User: The target is the Aste57867_24379 protein from Aphanomyces stellatus.

Target sequence: MEPMREYTVEDLLEAVKAGRVDNMQAIFDEGHADVNAEGKIMNDNGHEDSRTALAYACELGRNDAVTFLLSRDNIQVDFKCGKVR

Starting nanobody: QVQLQESGGGLVQPGGSLRLSCTASESILSLNVIGWYRQISGKERELVARIFIPLNRIDYSDSVKGRFTITRDNTKNTVYLQMNSLKRGDTAVYYCNAYQLPSYQLYQIWGQGTQVTVSS

This is the structural model for those sequences.
Amino acid sequence: MEPMREYTVEDLLEAVKAGRVDNMQAIFDEGHADVNAEGKIMNDNGHEDSRTALAYACELGRNDAVTFLLSRDNIQVDFKCGKVR
Amino acid sequence: QVQLQESGGGLVQPGGSLRLSCTASESILSLNVIGWYRQISGKERELVARIFIPLNRIDYSDSVKGRFTITRDNTKNTVYLQMNSLKRGDTAVYYCNAYQLPSYQLYQIWGQGTQVTVSS
């Protein structure tokens, strides 16, 4: 029997990419997500890169996701936000 | 990017009330977050109240819950902080603050601050 699946930062990044704030909420409701963790993404150029959820949400223009992440108590906004190159 | 201007600070007796205003140079509907922070002399800025605009959610710090109310008037591009039952410990410079994502870069914007003094 497989134990309860542990949420990863990549799960959060996929929810950001999809624009699914309900999925983001569910991840944080489970209680162990680090809002500031960096995870792997595939950028617009097809290269693997690393992002926090907030930087990724900014890069993708996901206003609802950005606002959700800003609502997390310990969100760090002084690191790099994604830029379009 | 948006500019913020506060008004409404002043001197008030303990138990009194004040209403602060923060007027934005653009529609507040274009903002991610707008609200109020304060700086008590000798301390760091602390959250008072804020509105998460797309989420339509309001947060208050524990120290002001039940006494302060944040509201907005979208037609005037203004948020208000109604401060009731003021205490000497509420004496501070109150700052309007916002986050805005006008393109692919997140901006944090501060107003200049307005002094609130609670004293006899």

All structures and binding outcomes here are computational estimates, and none has been measured.

Does p.Tyr99Leu improve binding to the target?

Advisor: No, predicted binding is far worse. In the binder's CDR3, Tyr99 rests against target Leu70 and Val77, whereas with leucine the binder cannot be placed reliably. The broad aromatic ring may cover this hydrophobic patch in a way the smaller side chain cannot.

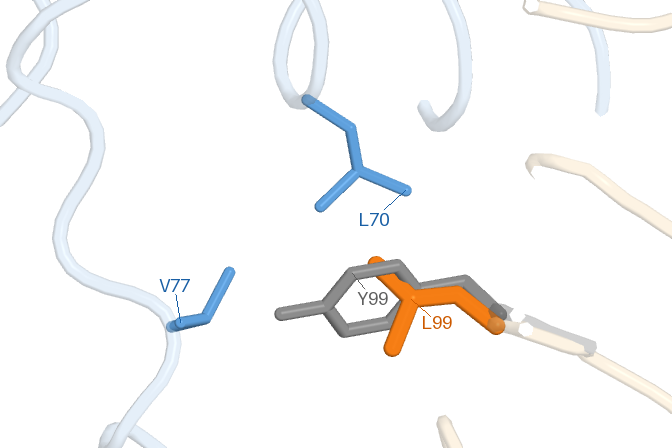
The p.Tyr99Leu substitution beside target Leu70 and Val77, with the old side chain gray, the new one orange and target residues blue. Dashes in these pictures mark polar contacts in a single prediction; the discussion ignores those that don't recur across predictions.

User: Would you expect p.Arg57Pro to help the binder engage the target?

Advisor: No, modelled engagement is about the same. Proline removes a CDR2 positive charge near target Arg72 but makes no lasting contact. The backbone of binder Ile53 gains a hydrogen bond to target Thr67, while binder Pro54 and Leu55 lose their packing there, so the changes may cancel.

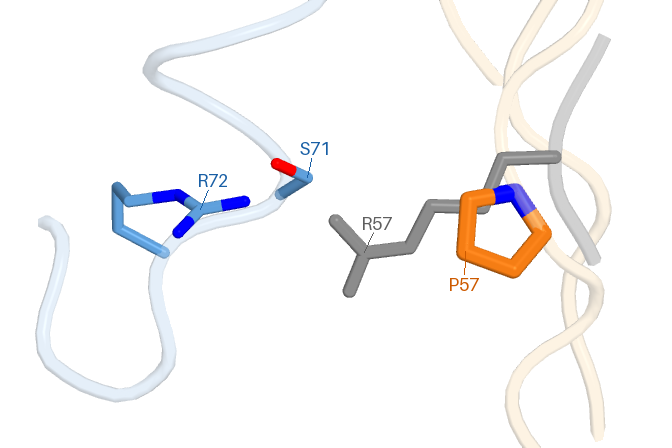
The p.Arg57Pro substitution near target Ser71 and Arg72.

User: Does the p.Leu106Phe design show enhanced affinity over the current lead?

Advisor: No, predicted affinity is greatly diminished. Leu106 in CDR3 nestles among target Leu54, Cys58, Val66, Leu70 and Cys81. Phenylalanine yields no dependable binding arrangement, which suggests its ring fits this hydrophobic pocket poorly.

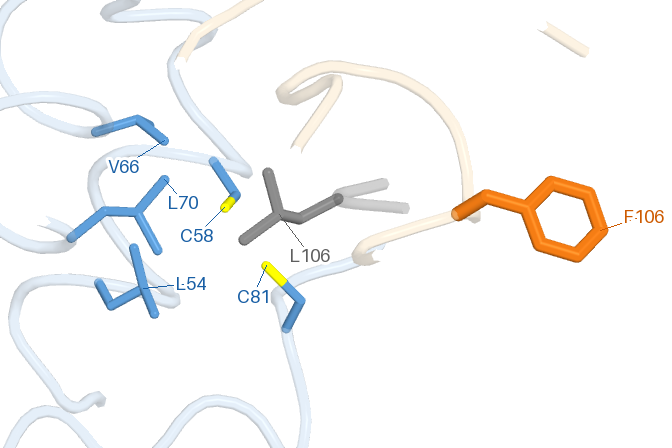
The p.Leu106Phe design laid onto the earlier pose, with target Leu54, Cys58, Val66, Leu70 and Cys81.

User: Does p.Tyr99Lys improve binding?

Advisor: No, it makes predicted binding worse. Tyrosine's packing against target Leu70 and Val77 gives way to an uncertain placement of the binder. A flexible, charged side chain seems a poor replacement for a ring on this nonpolar surface.

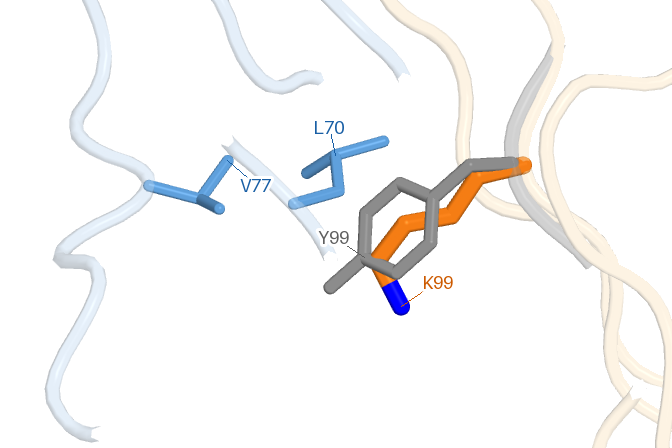
The p.Tyr99Lys substitution beside target Leu70 and Val77.

User: Would you expect p.Asp59Gln to help engagement?

Advisor: Yes, it is predicted to help, and this design becomes the current lead. Neither side chain at this CDR2 position touches the target steadily. Elsewhere, binder Leu55 gains packing against target Phe68, and binder Leu106 forms a backbone-to-backbone hydrogen bond with target Cys81, so removing the charge may act indirectly.

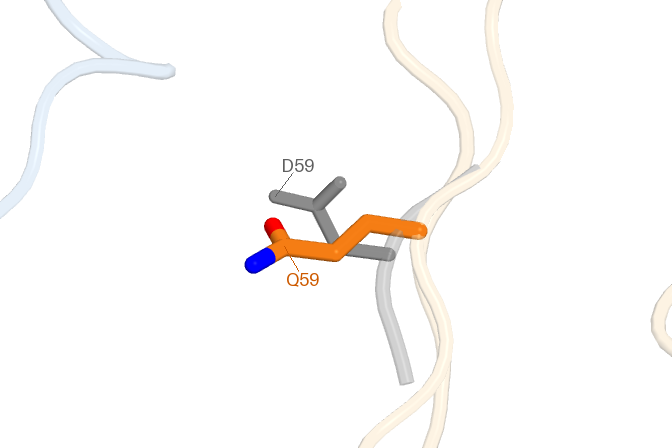
The p.Asp59Gln substitution, with no target residue close enough to draw.

User: Does adding p.Pro102Leu enhance affinity?

Advisor: Yes, predicted affinity is enhanced, and the substitution joins p.Asp59Gln in the current lead. Neither residue makes a persistent contact, and binder Leu106 loses a backbone hydrogen bond with target Lys83, so the contacts do not explain the gain. Replacing the rigid proline might let CDR3 settle more favorably.

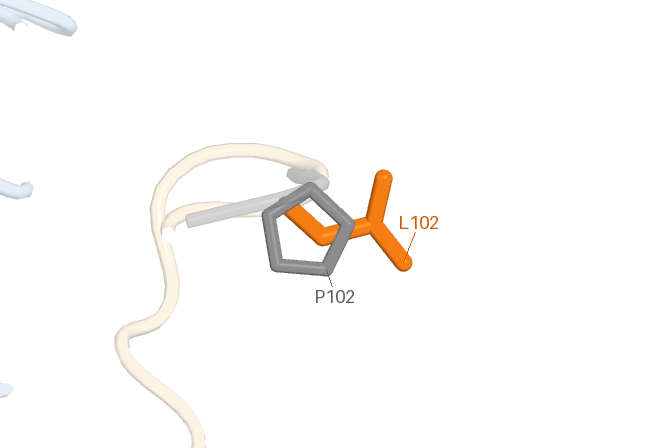
The p.Pro102Leu substitution, with no target residue near enough to show.

User: Does p.Asn32Met improve binding?

Advisor: No, computed binding is much worse. Asn32 in CDR1 hydrogen-bonds to target Asn63, including its backbone, and Thr67. Methionine instead lies against target Asn63 and Val66. Binder Leu101 loses contact with target Gly61, binder Leu106 loses target Val66, and binder Arg57 is no longer near target Arg72. The long side chain may disturb how the neighboring loops sit.

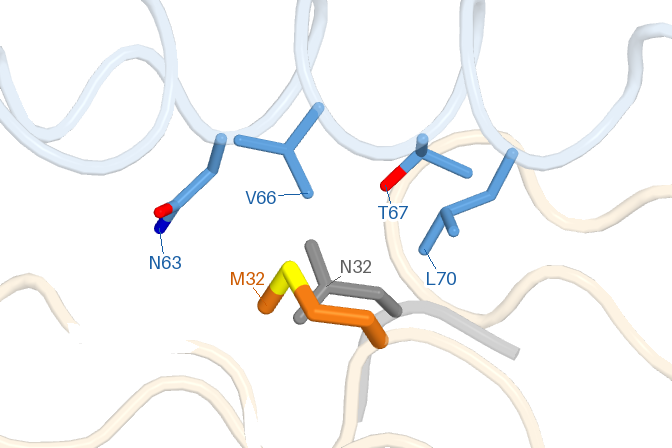
The p.Asn32Met substitution among target Asn63, Val66, Thr67 and Leu70.

User: Would you expect p.Leu106Lys to help the binder engage?

Advisor: No, it is predicted to hinder engagement severely. Leucine fills the pocket around target Leu54, Val66 and Leu70, while lysine produces no convincing complex. Burying a charge among these nonpolar side chains is probably costly.

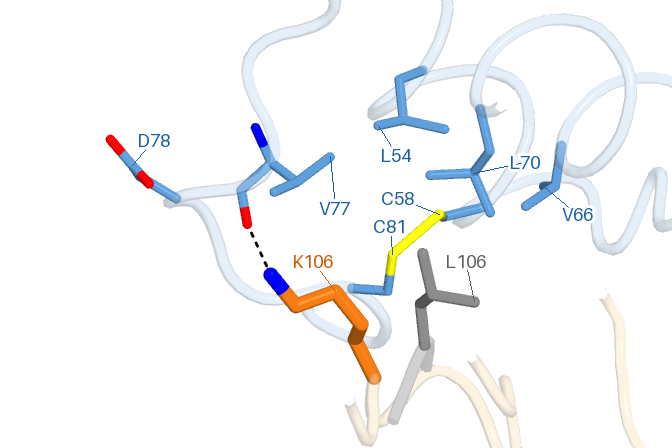
The p.Leu106Lys substitution with target Leu54, Cys58, Val66, Leu70, Val77, Asp78 and Cys81.

User: Does the p.Tyr104His design show enhanced affinity?

Advisor: No, predicted affinity is comparable, so the current lead keeps tyrosine. Tyr104 in CDR3 lies across target Glu59, Leu60 and Gly61. Histidine keeps the packing against target Glu59 and hydrogen-bonds to the backbone of Cys58 and Glu59, apparently an even trade of surface coverage for polar bonds.

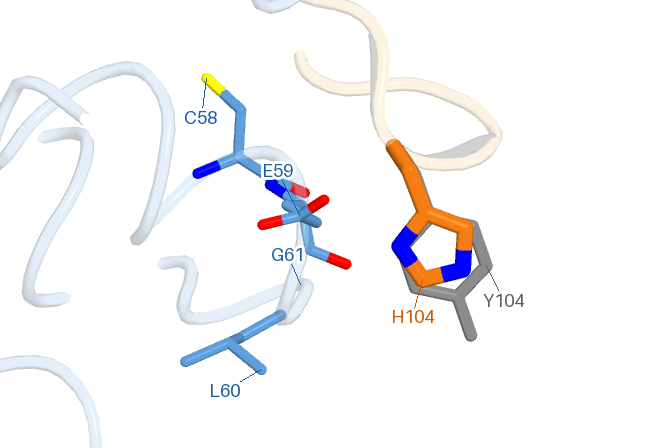
The p.Tyr104His substitution beside target Cys58, Glu59, Leu60 and Gly61.

User: Does p.Pro54His improve binding?

Advisor: No, it is roughly neutral in the predictions and is not kept. Pro54 in CDR2 touches target Thr67, and histidine also reaches Asn63 and Asp64 on that helix. Extra contact with these polar residues may only repay the cost of displacing water.

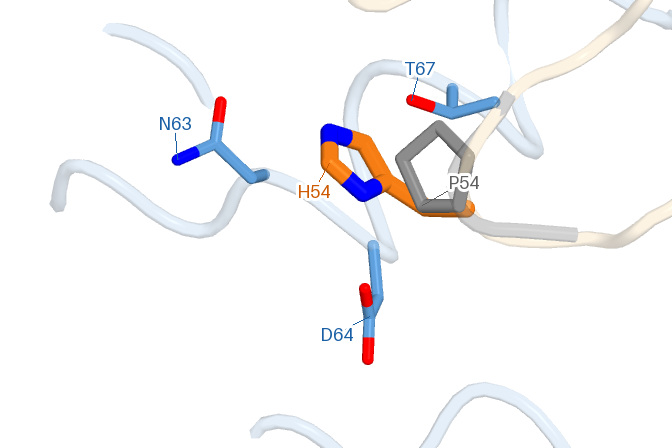
The p.Pro54His substitution near target Asn63, Asp64 and Thr67.

User: Would you expect p.Arg50Ser to help engagement?

Advisor: No, it is expected to hinder it greatly. Arg50 in CDR2 only grazes target Leu70, yet with serine the binder has no well-defined position on the target. So light a contact does not account for the loss; arginine may help support the binder's own binding surface.

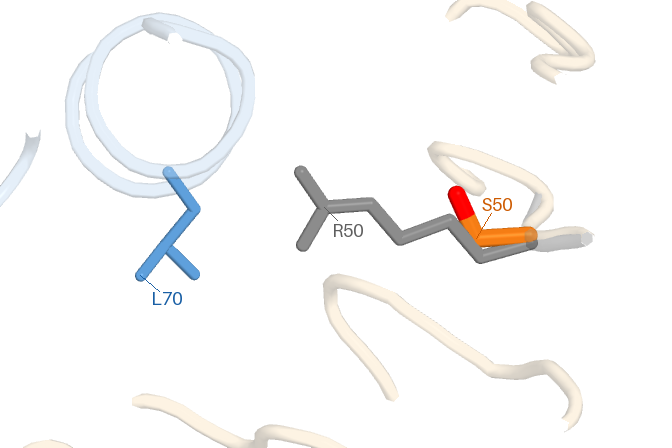
The p.Arg50Ser design laid onto the earlier pose, with target Leu70.

User: Does p.Arg50Glu enhance affinity over the current lead?

Advisor: No, predicted affinity is diminished. Glutamate gives up the faint contact with target Leu70 and forms no stable replacement. Reversing the charge costs less than shortening the residue to serine, so side-chain size may matter here.

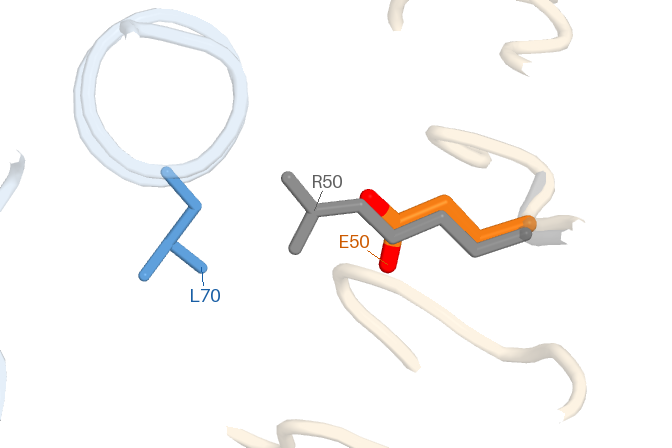
The p.Arg50Glu substitution near target Leu70.

User: Does p.Asn32Thr improve binding?

Advisor: No, modelled binding is worse. Threonine touches target Thr67 but loses asparagine's hydrogen bonds to it and to target Asn63. This short, branched residue may lack the reach to engage that asparagine by either bonding or packing.

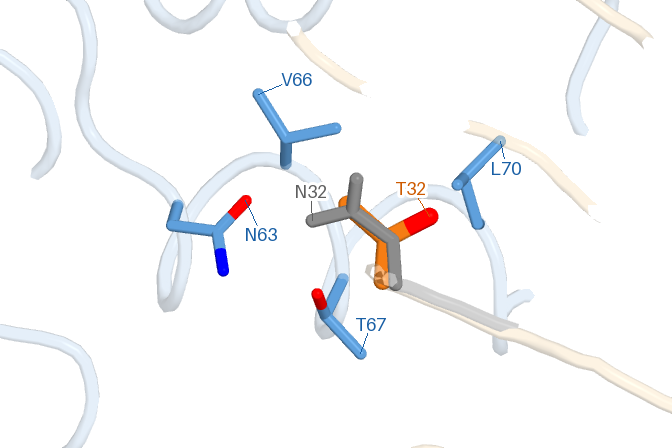
The p.Asn32Thr substitution among target Asn63, Val66, Thr67 and Leu70.

User: Would you expect p.Gln105Ile to help the binder engage?

Advisor: No, predicted engagement seems unaffected, and glutamine stays. Gln105 in CDR3 has no consistent partner, while isoleucine leans on target Lys83. Contact with a flexible, probably exposed lysine may be worth little.

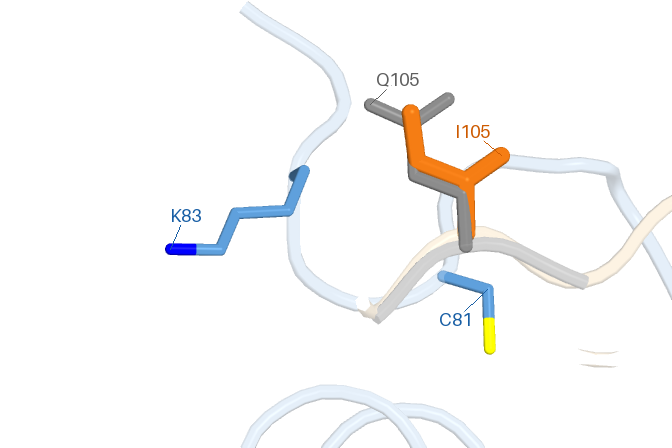
The p.Gln105Ile substitution near target Cys81 and Lys83.

User: Does the p.Asn32Asp design show enhanced affinity?

Advisor: No, computed affinity is sharply diminished. The hydrogen bonds to target Asn63 and Thr67 vanish with no steady contact in their place, and binder Arg57 no longer lies near target Arg72. Aspartate resembles asparagine in shape, but its charged side chain cannot donate hydrogen bonds and may be unwelcome against this helix.

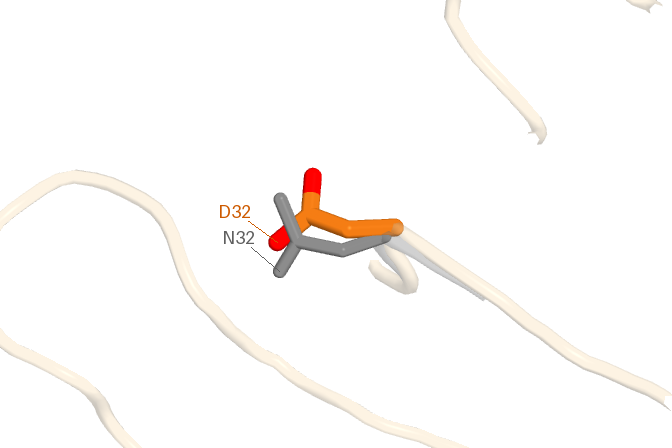
The p.Asn32Asp substitution, with the old binder laid onto the new pose and no target residue close enough to draw.

User: Does p.Leu106Phe improve binding now that the current lead carries Gln59 and Leu102?

Advisor: No, predicted binding is again far worse. The ring contacts target Cys58, Val66, Leu70 and Cys81 but misses Leu54, which leucine reaches. Binder Leu55 also loses target Phe68, and binder Tyr104 loses target Glu59. The bulkier residue may sit less deeply and shift the interface.

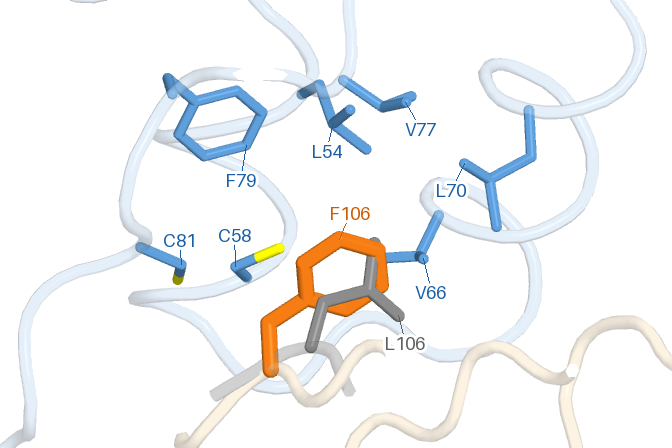
The p.Leu106Phe substitution with target Leu54, Cys58, Val66, Leu70, Val77, Phe79 and Cys81.

User: Would you expect p.Phe52Leu to help engagement?

Advisor: Yes, it is predicted to help, and it enters the current lead. Leucine preserves this CDR2 position's packing against target Thr67 and Ser71. Binder Arg50 gains hydrogen bonds to the backbone of target Leu70 and Ser71, and binder Leu55 reaches target Asp64, although binder Tyr104 loses target Glu59. The smaller side chain may let CDR2 approach the helix more closely.

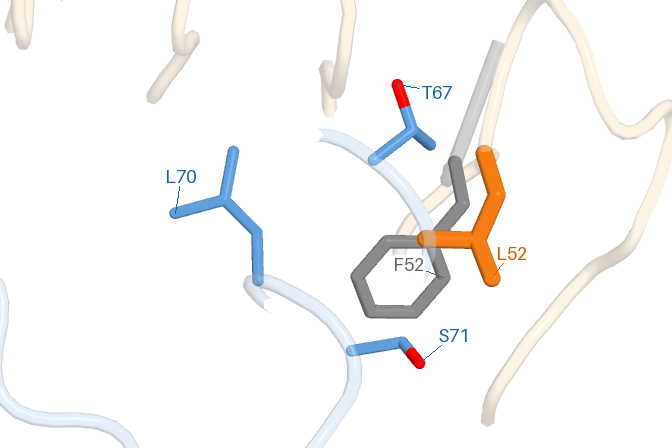
The p.Phe52Leu substitution beside target Thr67, Leu70 and Ser71.

User: Does p.Gln108Glu enhance affinity over the current lead?

Advisor: No, predicted affinity is comparable, and it is not carried forward. Gln108 in CDR3 makes no lasting contact, whereas glutamate packs against target Lys83 and forms a salt bridge with it. Binder Arg45, however, comes near target Arg85, and that repulsion may offset the attraction.

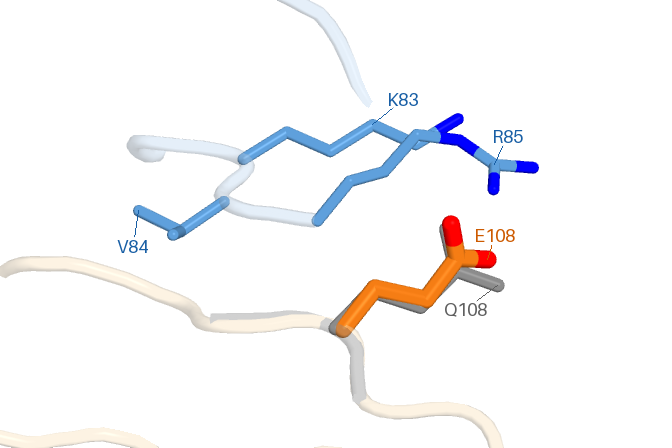
The p.Gln108Glu substitution near target Lys83, Val84 and Arg85.

User: Does p.Asn32Leu improve binding?

Advisor: No, the predicted effect is roughly neutral, so asparagine stays. Leucine exchanges the hydrogen bonds to target Asn63 and Thr67 for packing against Asn63 and Val66. Binder Pro54 gains contact with target Asp64, and binder Tyr104 regains target Glu59. Well-fitting packing can apparently replace those bonds. Methionine reaches the same partners and fares much worse, but in a design with binder Phe52, so the difference could reflect shape or surroundings.

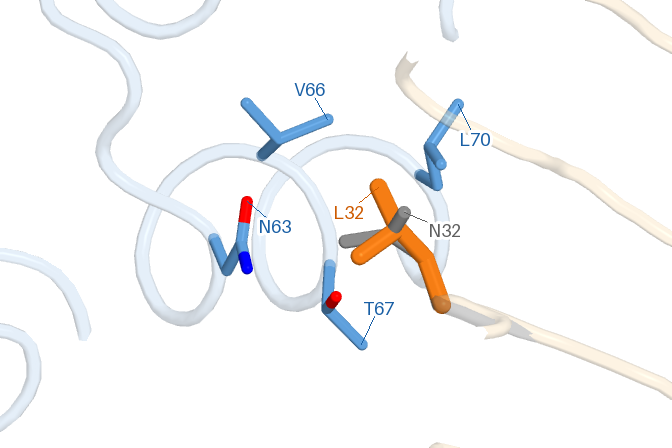
The p.Asn32Leu substitution among target Asn63, Val66, Thr67 and Leu70.

User: Which design is best overall, and what does this target want from a binder?

Advisor: The best design combines p.Phe52Leu, p.Asp59Gln and p.Pro102Leu. It is predicted to bind far better than the starting nanobody, with a confidently modelled interface.

Final sequence: QVQLQESGGGLVQPGGSLRLSCTASESILSLNVIGWYRQISGKERELVARILIPLNRIQYSDSVKGRFTITRDNTKNTVYLQMNSLKRGDTAVYYCNAYQLLSYQLYQIWGQGTQVTVSS

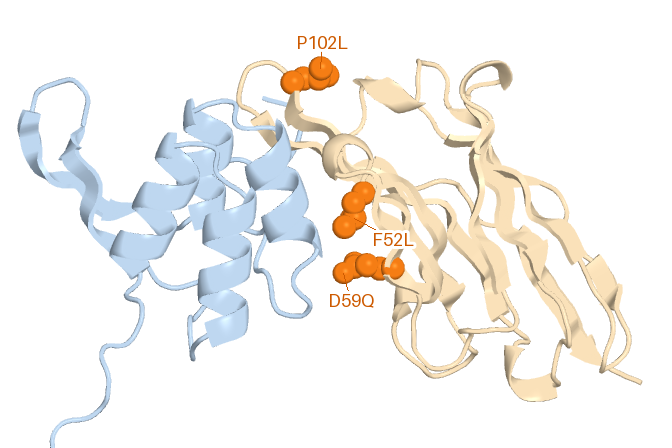
The final complex, with the target pale blue, the binder pale orange and the side chains from p.Phe52Leu, p.Asp59Gln and p.Pro102Leu as orange spheres.

In CDR3, the predictions favor leucine at 106 in the pocket formed by target Leu54, Cys58, Val66, Leu70 and Cys81, and tyrosine at 99 over target Leu70 and Val77. Binder Leu101 and Tyr104 cover the area around target Gly61, with histidine tolerated at 104. Leucine is preferred to proline at binder position 102 despite making no steady contact.

Along the helix from target Asn63 to Ser71, they favor binder Leu52 over the larger phenylalanine, supported by packing from binder Val33, Pro54 and Leu55. Binder Arg50 and Gln59 supply hydrogen bonds to the target backbone in the final model. Binder position 32 suits a hydrogen-bonding asparagine or, at least alongside Leu52, a leucine.

On the binder, the predictions argue against phenylalanine or lysine at 106, leucine or lysine at 99, serine or glutamate at 50, and methionine, threonine or aspartate at 32. Extra contacts from positions 54, 105 and 108 bring no clear predicted gain, so preserving the fit of the central side chains comes first.